# Side-chain changes in an antibody Fv against a Gemmiger regulator

The target, a helix-turn-helix transcriptional regulator from Gemmiger: MKYTATTSPPNRQNHLQVLRLSRGLSQSALAAAVGVSTRTVKYWEHGQRTPKATSLLALAHHFDVPPESLLP

The starting Fv: VH: EVQLVESGAEVKKPGASVKVSCKASGYTFTDHKITWVRQAPGQGLEWMGWIDPNSGDTNYAQRLQGRVTMTTDTSTSTAYMELRSLRSDDTAVYYCARGFGYSLNDGYPRKYPWGQGTLVTVSS VL: DIQMTQSPSSLSASVGDRVTITCRASQSIITFLNWYQQKPGKAPKLLISAASRLQSGVPSRFSGSGSGTDFTLTISSLQPDDFATYYCQQGLATPRTFGQGTKLEIK

The target site comprised helical residues around H15–R23, L57–F63 and P67–S69, and the loop D64–P66. Numbering is sequential along each chain, and antibody residues carry their chain's name. All structures and outcomes came from prediction, and binding was never measured. Each variant was compared with the parent sequence, the best design up to that point.

## 1. Heavy-chain Y102L + light-chain F32G

Heavy-chain Y102 lay against target L57, and light-chain F32 against target H15, L19, V65 and S69. With both changed, binding was expected to decrease sharply. No reliable docking emerged, perhaps because too much aromatic packing was gone.

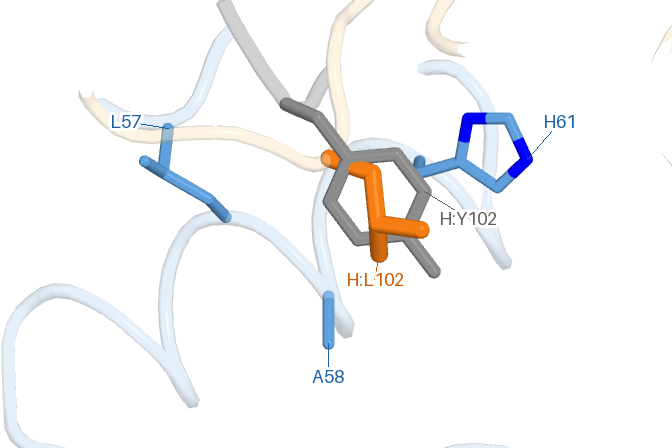
Heavy-chain Y102L near target L57, A58 and H61, with the old side chain gray, the new orange and target residues blue. The close-ups each come from a single predicted structure, whose polar contacts are dashed; the discussion ignores those that don't recur across predictions.

## 2. Heavy-chain K111R + light-chain R96F

Heavy-chain K111 had no lasting contact. Light-chain R96 formed a salt bridge with target D64 and hydrogen-bonded to the F63 and D64 backbone, but sat near positively charged R23. Against the parent sequence, predicted binding was about equivalent, and neither change was kept. Light-chain F96 packed against target R23, so relieved repulsion may have offset the lost bonds.

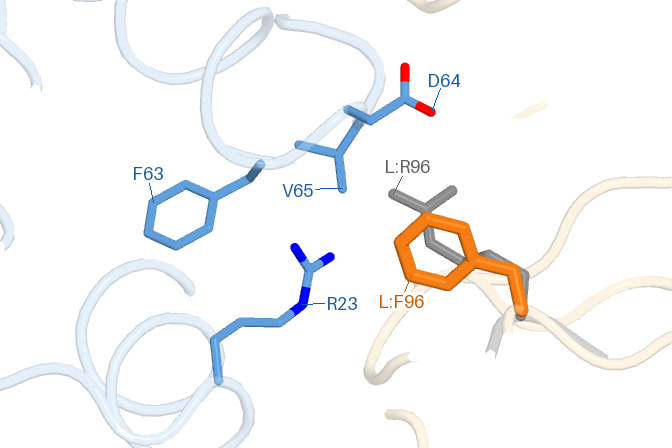
Light-chain R96F near target R23, F63, D64 and V65.

## 3. Heavy-chain K111R

This CDR-H3 lysine made no consistent contact. Introduced alone, K111R had essentially no effect on predicted binding and was set aside. Arginine found no partner either, implying that light-chain R96F had also been roughly neutral.

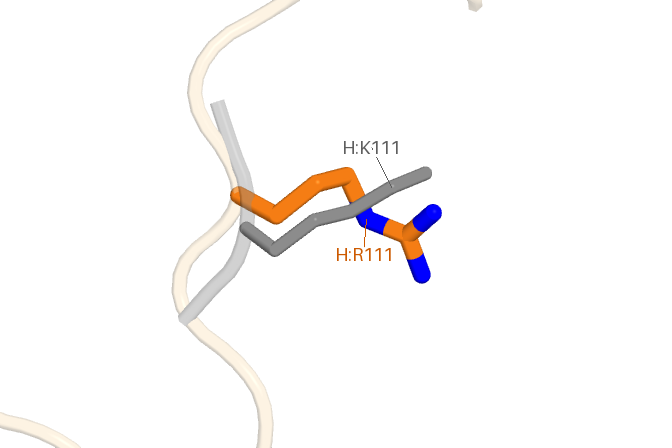
Heavy-chain K111R, with no target residue close enough to draw.

## 4. Light-chain A93P

This CDR-L3 alanine grazed target R23. Once proline was introduced, the modelled interaction strengthened, and the variant became the parent sequence. Proline only brushed target S22 and R23, so contacts explained little; its ring may have stiffened the loop in a useful shape.

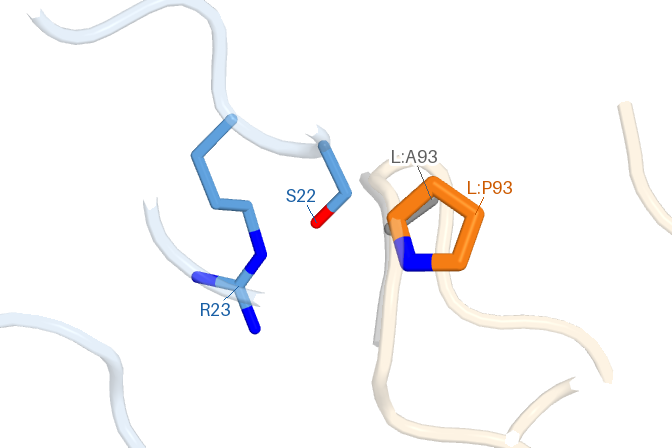
Light-chain A93P near target S22 and R23.

## 5. Heavy-chain D52Q + light-chain G91V

Heavy-chain D52 skimmed target H61, while the light-chain G91 backbone hydrogen-bonded to target R23. Introducing the pair greatly lowered predicted affinity. Glutamine gained a hydrogen bond to target H61, but valine lacked the bond to R23, which also lost light-chain T94 packing. Loosening around that arginine may have outweighed the gain.

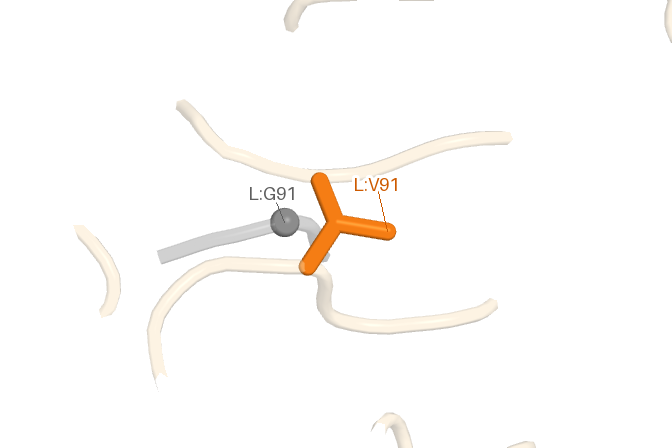
Light-chain G91V, with no target residue close enough to draw.

## 6. Heavy-chain W50Y + light-chain L92Q

Heavy-chain W50 now just reached target D64. Light-chain L92 rested on target V18, L19 and S22, its backbone bonding to S22 and R23. Binding was expected to fall far below the parent sequence's. Glutamine retained only the L19 contact, and heavy-chain T35 lost its bond to target D64. A polar amide probably suited the hydrophobic patch poorly, although the tyrosine could share responsibility.

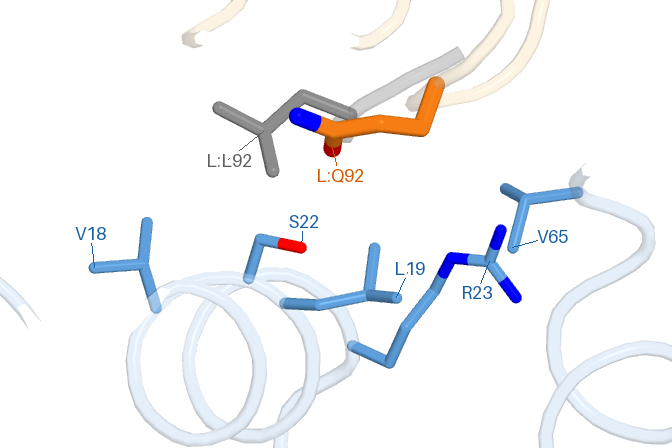
Light-chain L92Q near target V18, L19, S22, R23 and V65.

## 7. Heavy-chain D31L + G101V

Both residues lay at the edge of target H61, with heavy-chain G101 also skirting target L57 and A60. Relative to the parent sequence, predicted binding was weaker. Leucine remained peripheral and valine packed against target H61. These contacts did not explain the decline, though CDR-H3 may have needed glycine's flexibility.

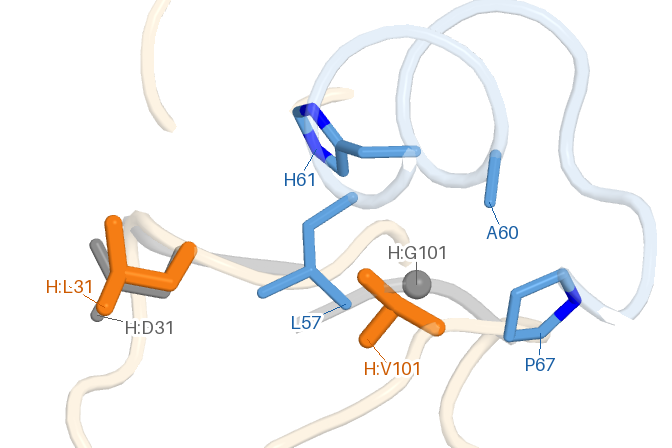
Heavy-chain G101V and D31L near target L57, A60, H61 and P67.

## 8. Light-chain G91I + R96F

Light-chain G91 bonded to target R23 through its backbone, and light-chain R96 paired with target D64. Together, the changes improved predicted binding and were carried forward. Isoleucine preserved the backbone bond and added packing on target V65, while phenylalanine lay against R23. Hydrophobic contact without charge repulsion plausibly helped, but G91I was never tested alone.

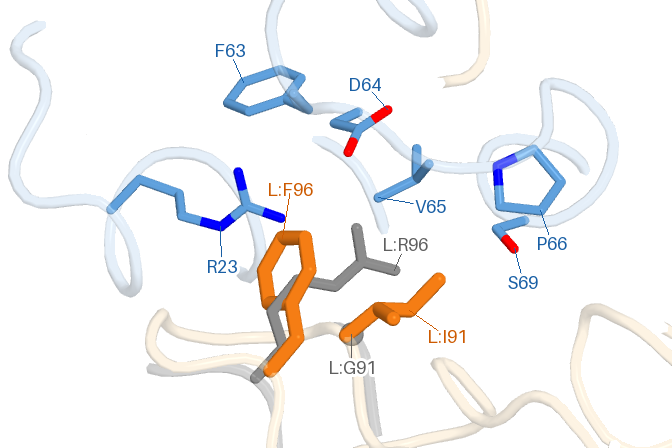
Light-chain G91I and R96F near target R23, F63, D64, V65, P66 and S69.

## 9. Light-chain A50H

This CDR-L2 alanine sat against target E68. With histidine introduced, the computed interaction weakened markedly. The ring met target P66 and the pose shifted, breaking hydrogen bonds from light-chain S49 to target E68 and heavy-chain T35 to target D64. The space was probably too tight for it.

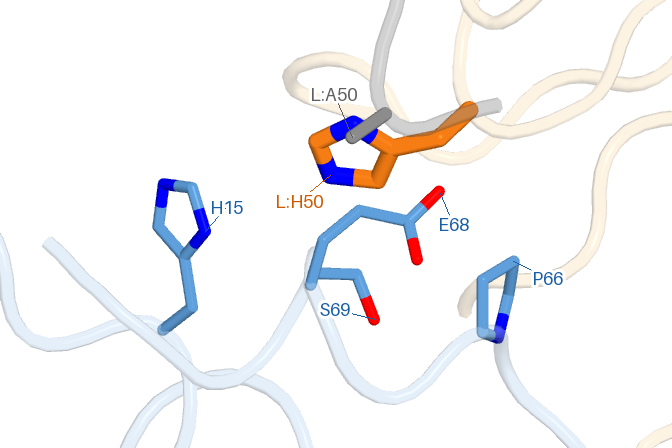
Light-chain A50H near target H15, P66, E68 and S69.

## 10. Light-chain F32G

This CDR-L1 ring covered target H15, L19 and S69. Introducing glycine substantially lowered predicted affinity. No steady contact remained, suggesting that the ring was a major anchor and that its removal might alone have accounted for variant 1.

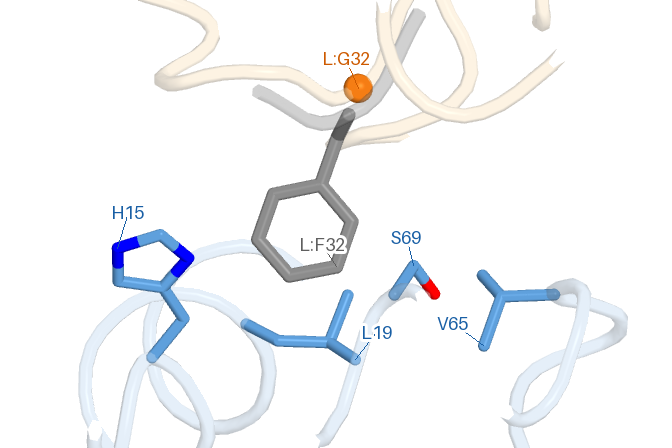
Light-chain F32G near target H15, L19, V65 and S69.

## 11. Light-chain A50F + F96A

Light-chain A50 touched target E68, and light-chain F96 touched target R23. Binding of this variant was expected to drop steeply. The new ring reached target S69, the new alanine lost contact, and heavy-chain F100 left target V65 and P66. Crowding at one position, a cavity at the other, or both could have been responsible.

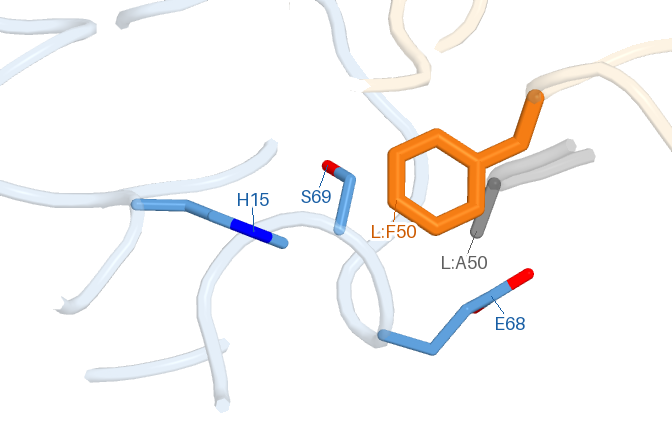
Light-chain A50F near target H15, E68 and S69.

## 12. Heavy-chain N54K + P109N + K111R

None of these residues, in CDR-H2 and CDR-H3, had a persistent contact. Against the parent sequence, predicted binding was stronger, and all three changes were retained. Heavy-chain R111 now formed a salt bridge with target E68, and heavy-chain Y112 hydrogen-bonded to target D64. Because K111R alone had earlier been neutral, removing the proline may have let CDR-H3 rearrange, although no variant isolated that effect.

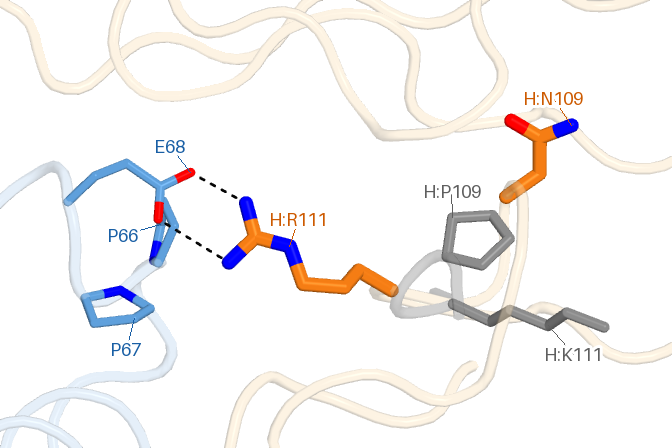
Heavy-chain K111R and P109N near target P66, P67 and E68.

## 13. Light-chain R53L

This CDR-L2 arginine lay against target E68. Placed in the parent sequence, leucine impaired predicted binding. It packed on target P66 and E68, but the hydrogen bonds from light-chain S49 and heavy-chain T35 disappeared. The acidic surface presumably favored a positive neighbor.

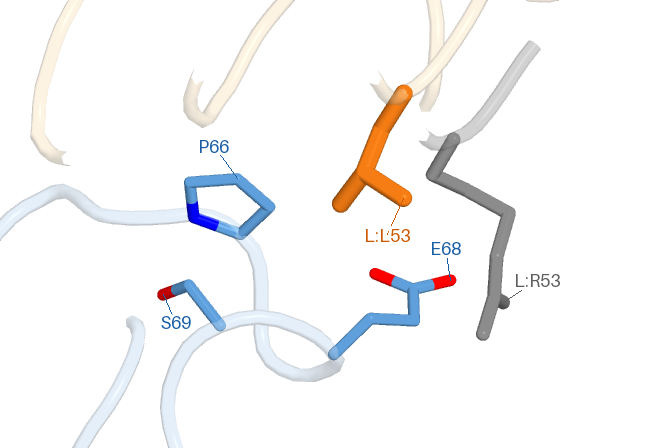
Light-chain R53L near target P66, E68 and S69.

## 14. Heavy-chain R111Q + light-chain F32E

Heavy-chain R111 paired with target E68, and light-chain F32 contacted target H15, L19, V65 and S69. Once both were replaced, the modelled interaction weakened severely. Glutamine made no lasting contact, and glutamate only hydrogen-bonded to target S69. That bond was probably poor compensation for the salt bridge and aromatic packing.

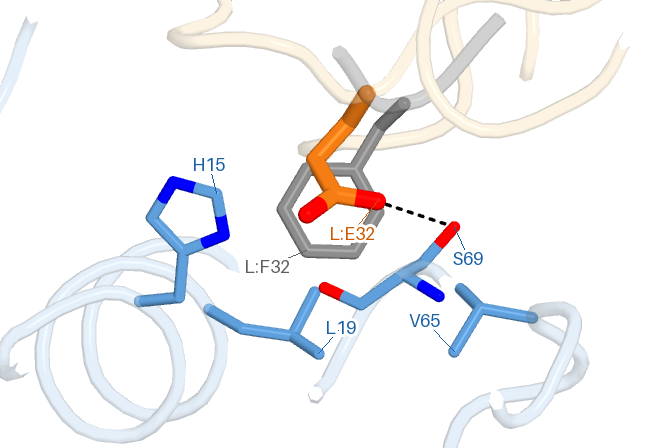
Light-chain F32E near target H15, L19, V65 and S69.

## 15. Heavy-chain G99H + G101S + light-chain A50S

Heavy-chain G99 grazed target D64, heavy-chain G101 grazed target L57 and H61, and light-chain A50 met target E68. Introducing these changes lowered predicted affinity considerably. Histidine bonded to target D64, but heavy-chain T35 and F100 lost their bonds to it, and both serines made only slight contact. Replacing the glycines may have distorted CDR-H3.

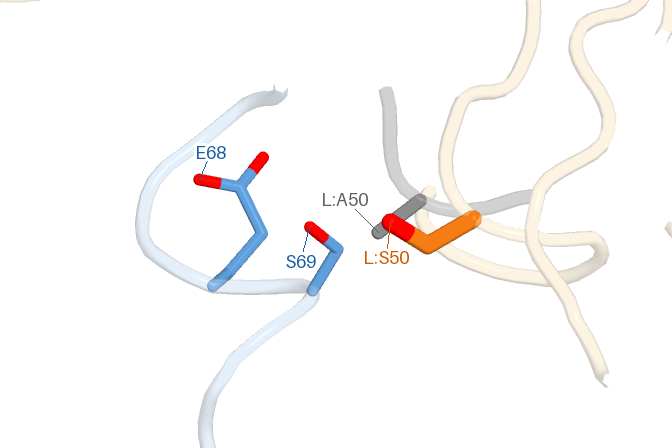
Light-chain A50S near target E68 and S69.

## 16. Heavy-chain I34M + D106S + light-chain I91T

Neither heavy-chain residue steadily touched the target, whereas light-chain I91 packed on target V65 and P66. Binding was expected to decrease greatly. Threonine kept the backbone bond to target R23 but lost the packing, and the heavy-chain R111 salt bridge vanished. A smaller, polar side chain probably fitted poorly, though the other changes could have acted indirectly.

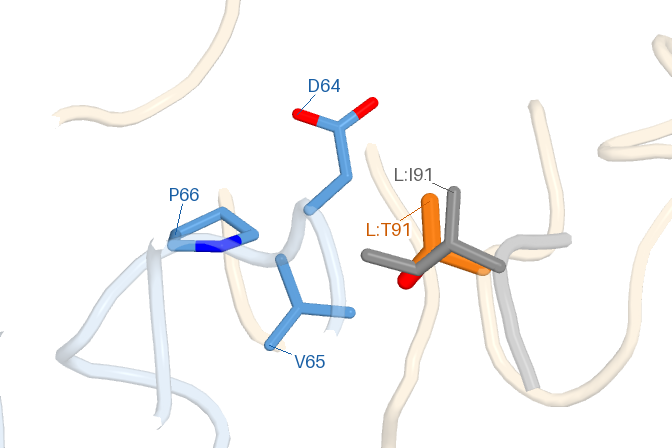
Light-chain I91T near target D64, V65 and P66.

## The resulting design

Variant 12 was best overall, with a confidently modelled interface and far stronger predicted binding than the start. It carried heavy-chain N54K + P109N + K111R and light-chain G91I + A93P + R96F.

Its sequence: VH: EVQLVESGAEVKKPGASVKVSCKASGYTFTDHKITWVRQAPGQGLEWMGWIDPKSGDTNYAQRLQGRVTMTTDTSTSTAYMELRSLRSDDTAVYYCARGFGYSLNDGYNRRYPWGQGTLVTVSS VL: DIQMTQSPSSLSASVGDRVTITCRASQSIITFLNWYQQKPGKAPKLLISAASRLQSGVPSRFSGSGSGTDFTLTISSLQPDDFATYYCQQILPTPFTFGQGTKLEIK

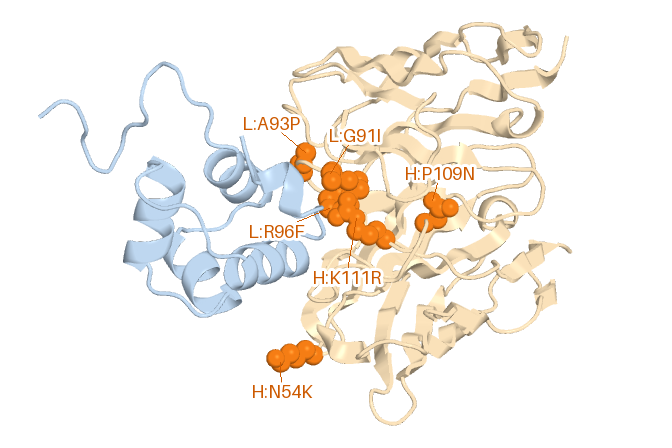
The final complex, with the target pale blue, the Fv pale orange and changed side chains as orange spheres.

## What this target wants

The predictions favored hydrophobic cover over target H15, V18, L19, V65 and P66, supplied by aromatic light-chain F32 and heavy-chain F100 and aliphatic light-chain I30, I91 and L92. Heavy-chain Y102 covered target L57, A58 and H61. Target R23 was met by light-chain F96 and backbone hydrogen bonds from CDR-L3, where proline was favored at position 93.

The acidic residues were best served by polar partners: heavy-chain T35, Y112 and the F100 backbone for target D64, and heavy-chain R111 and light-chain S49 and R53 for target E68.

The predictions argued against removing the light-chain F32 ring, enlarging light-chain A50 or making light-chain R53 hydrophobic. Less certainly, since these changes came in combinations, they disfavored polar side chains at light-chain 91 and 92 and replacement of heavy-chain G99 and G101.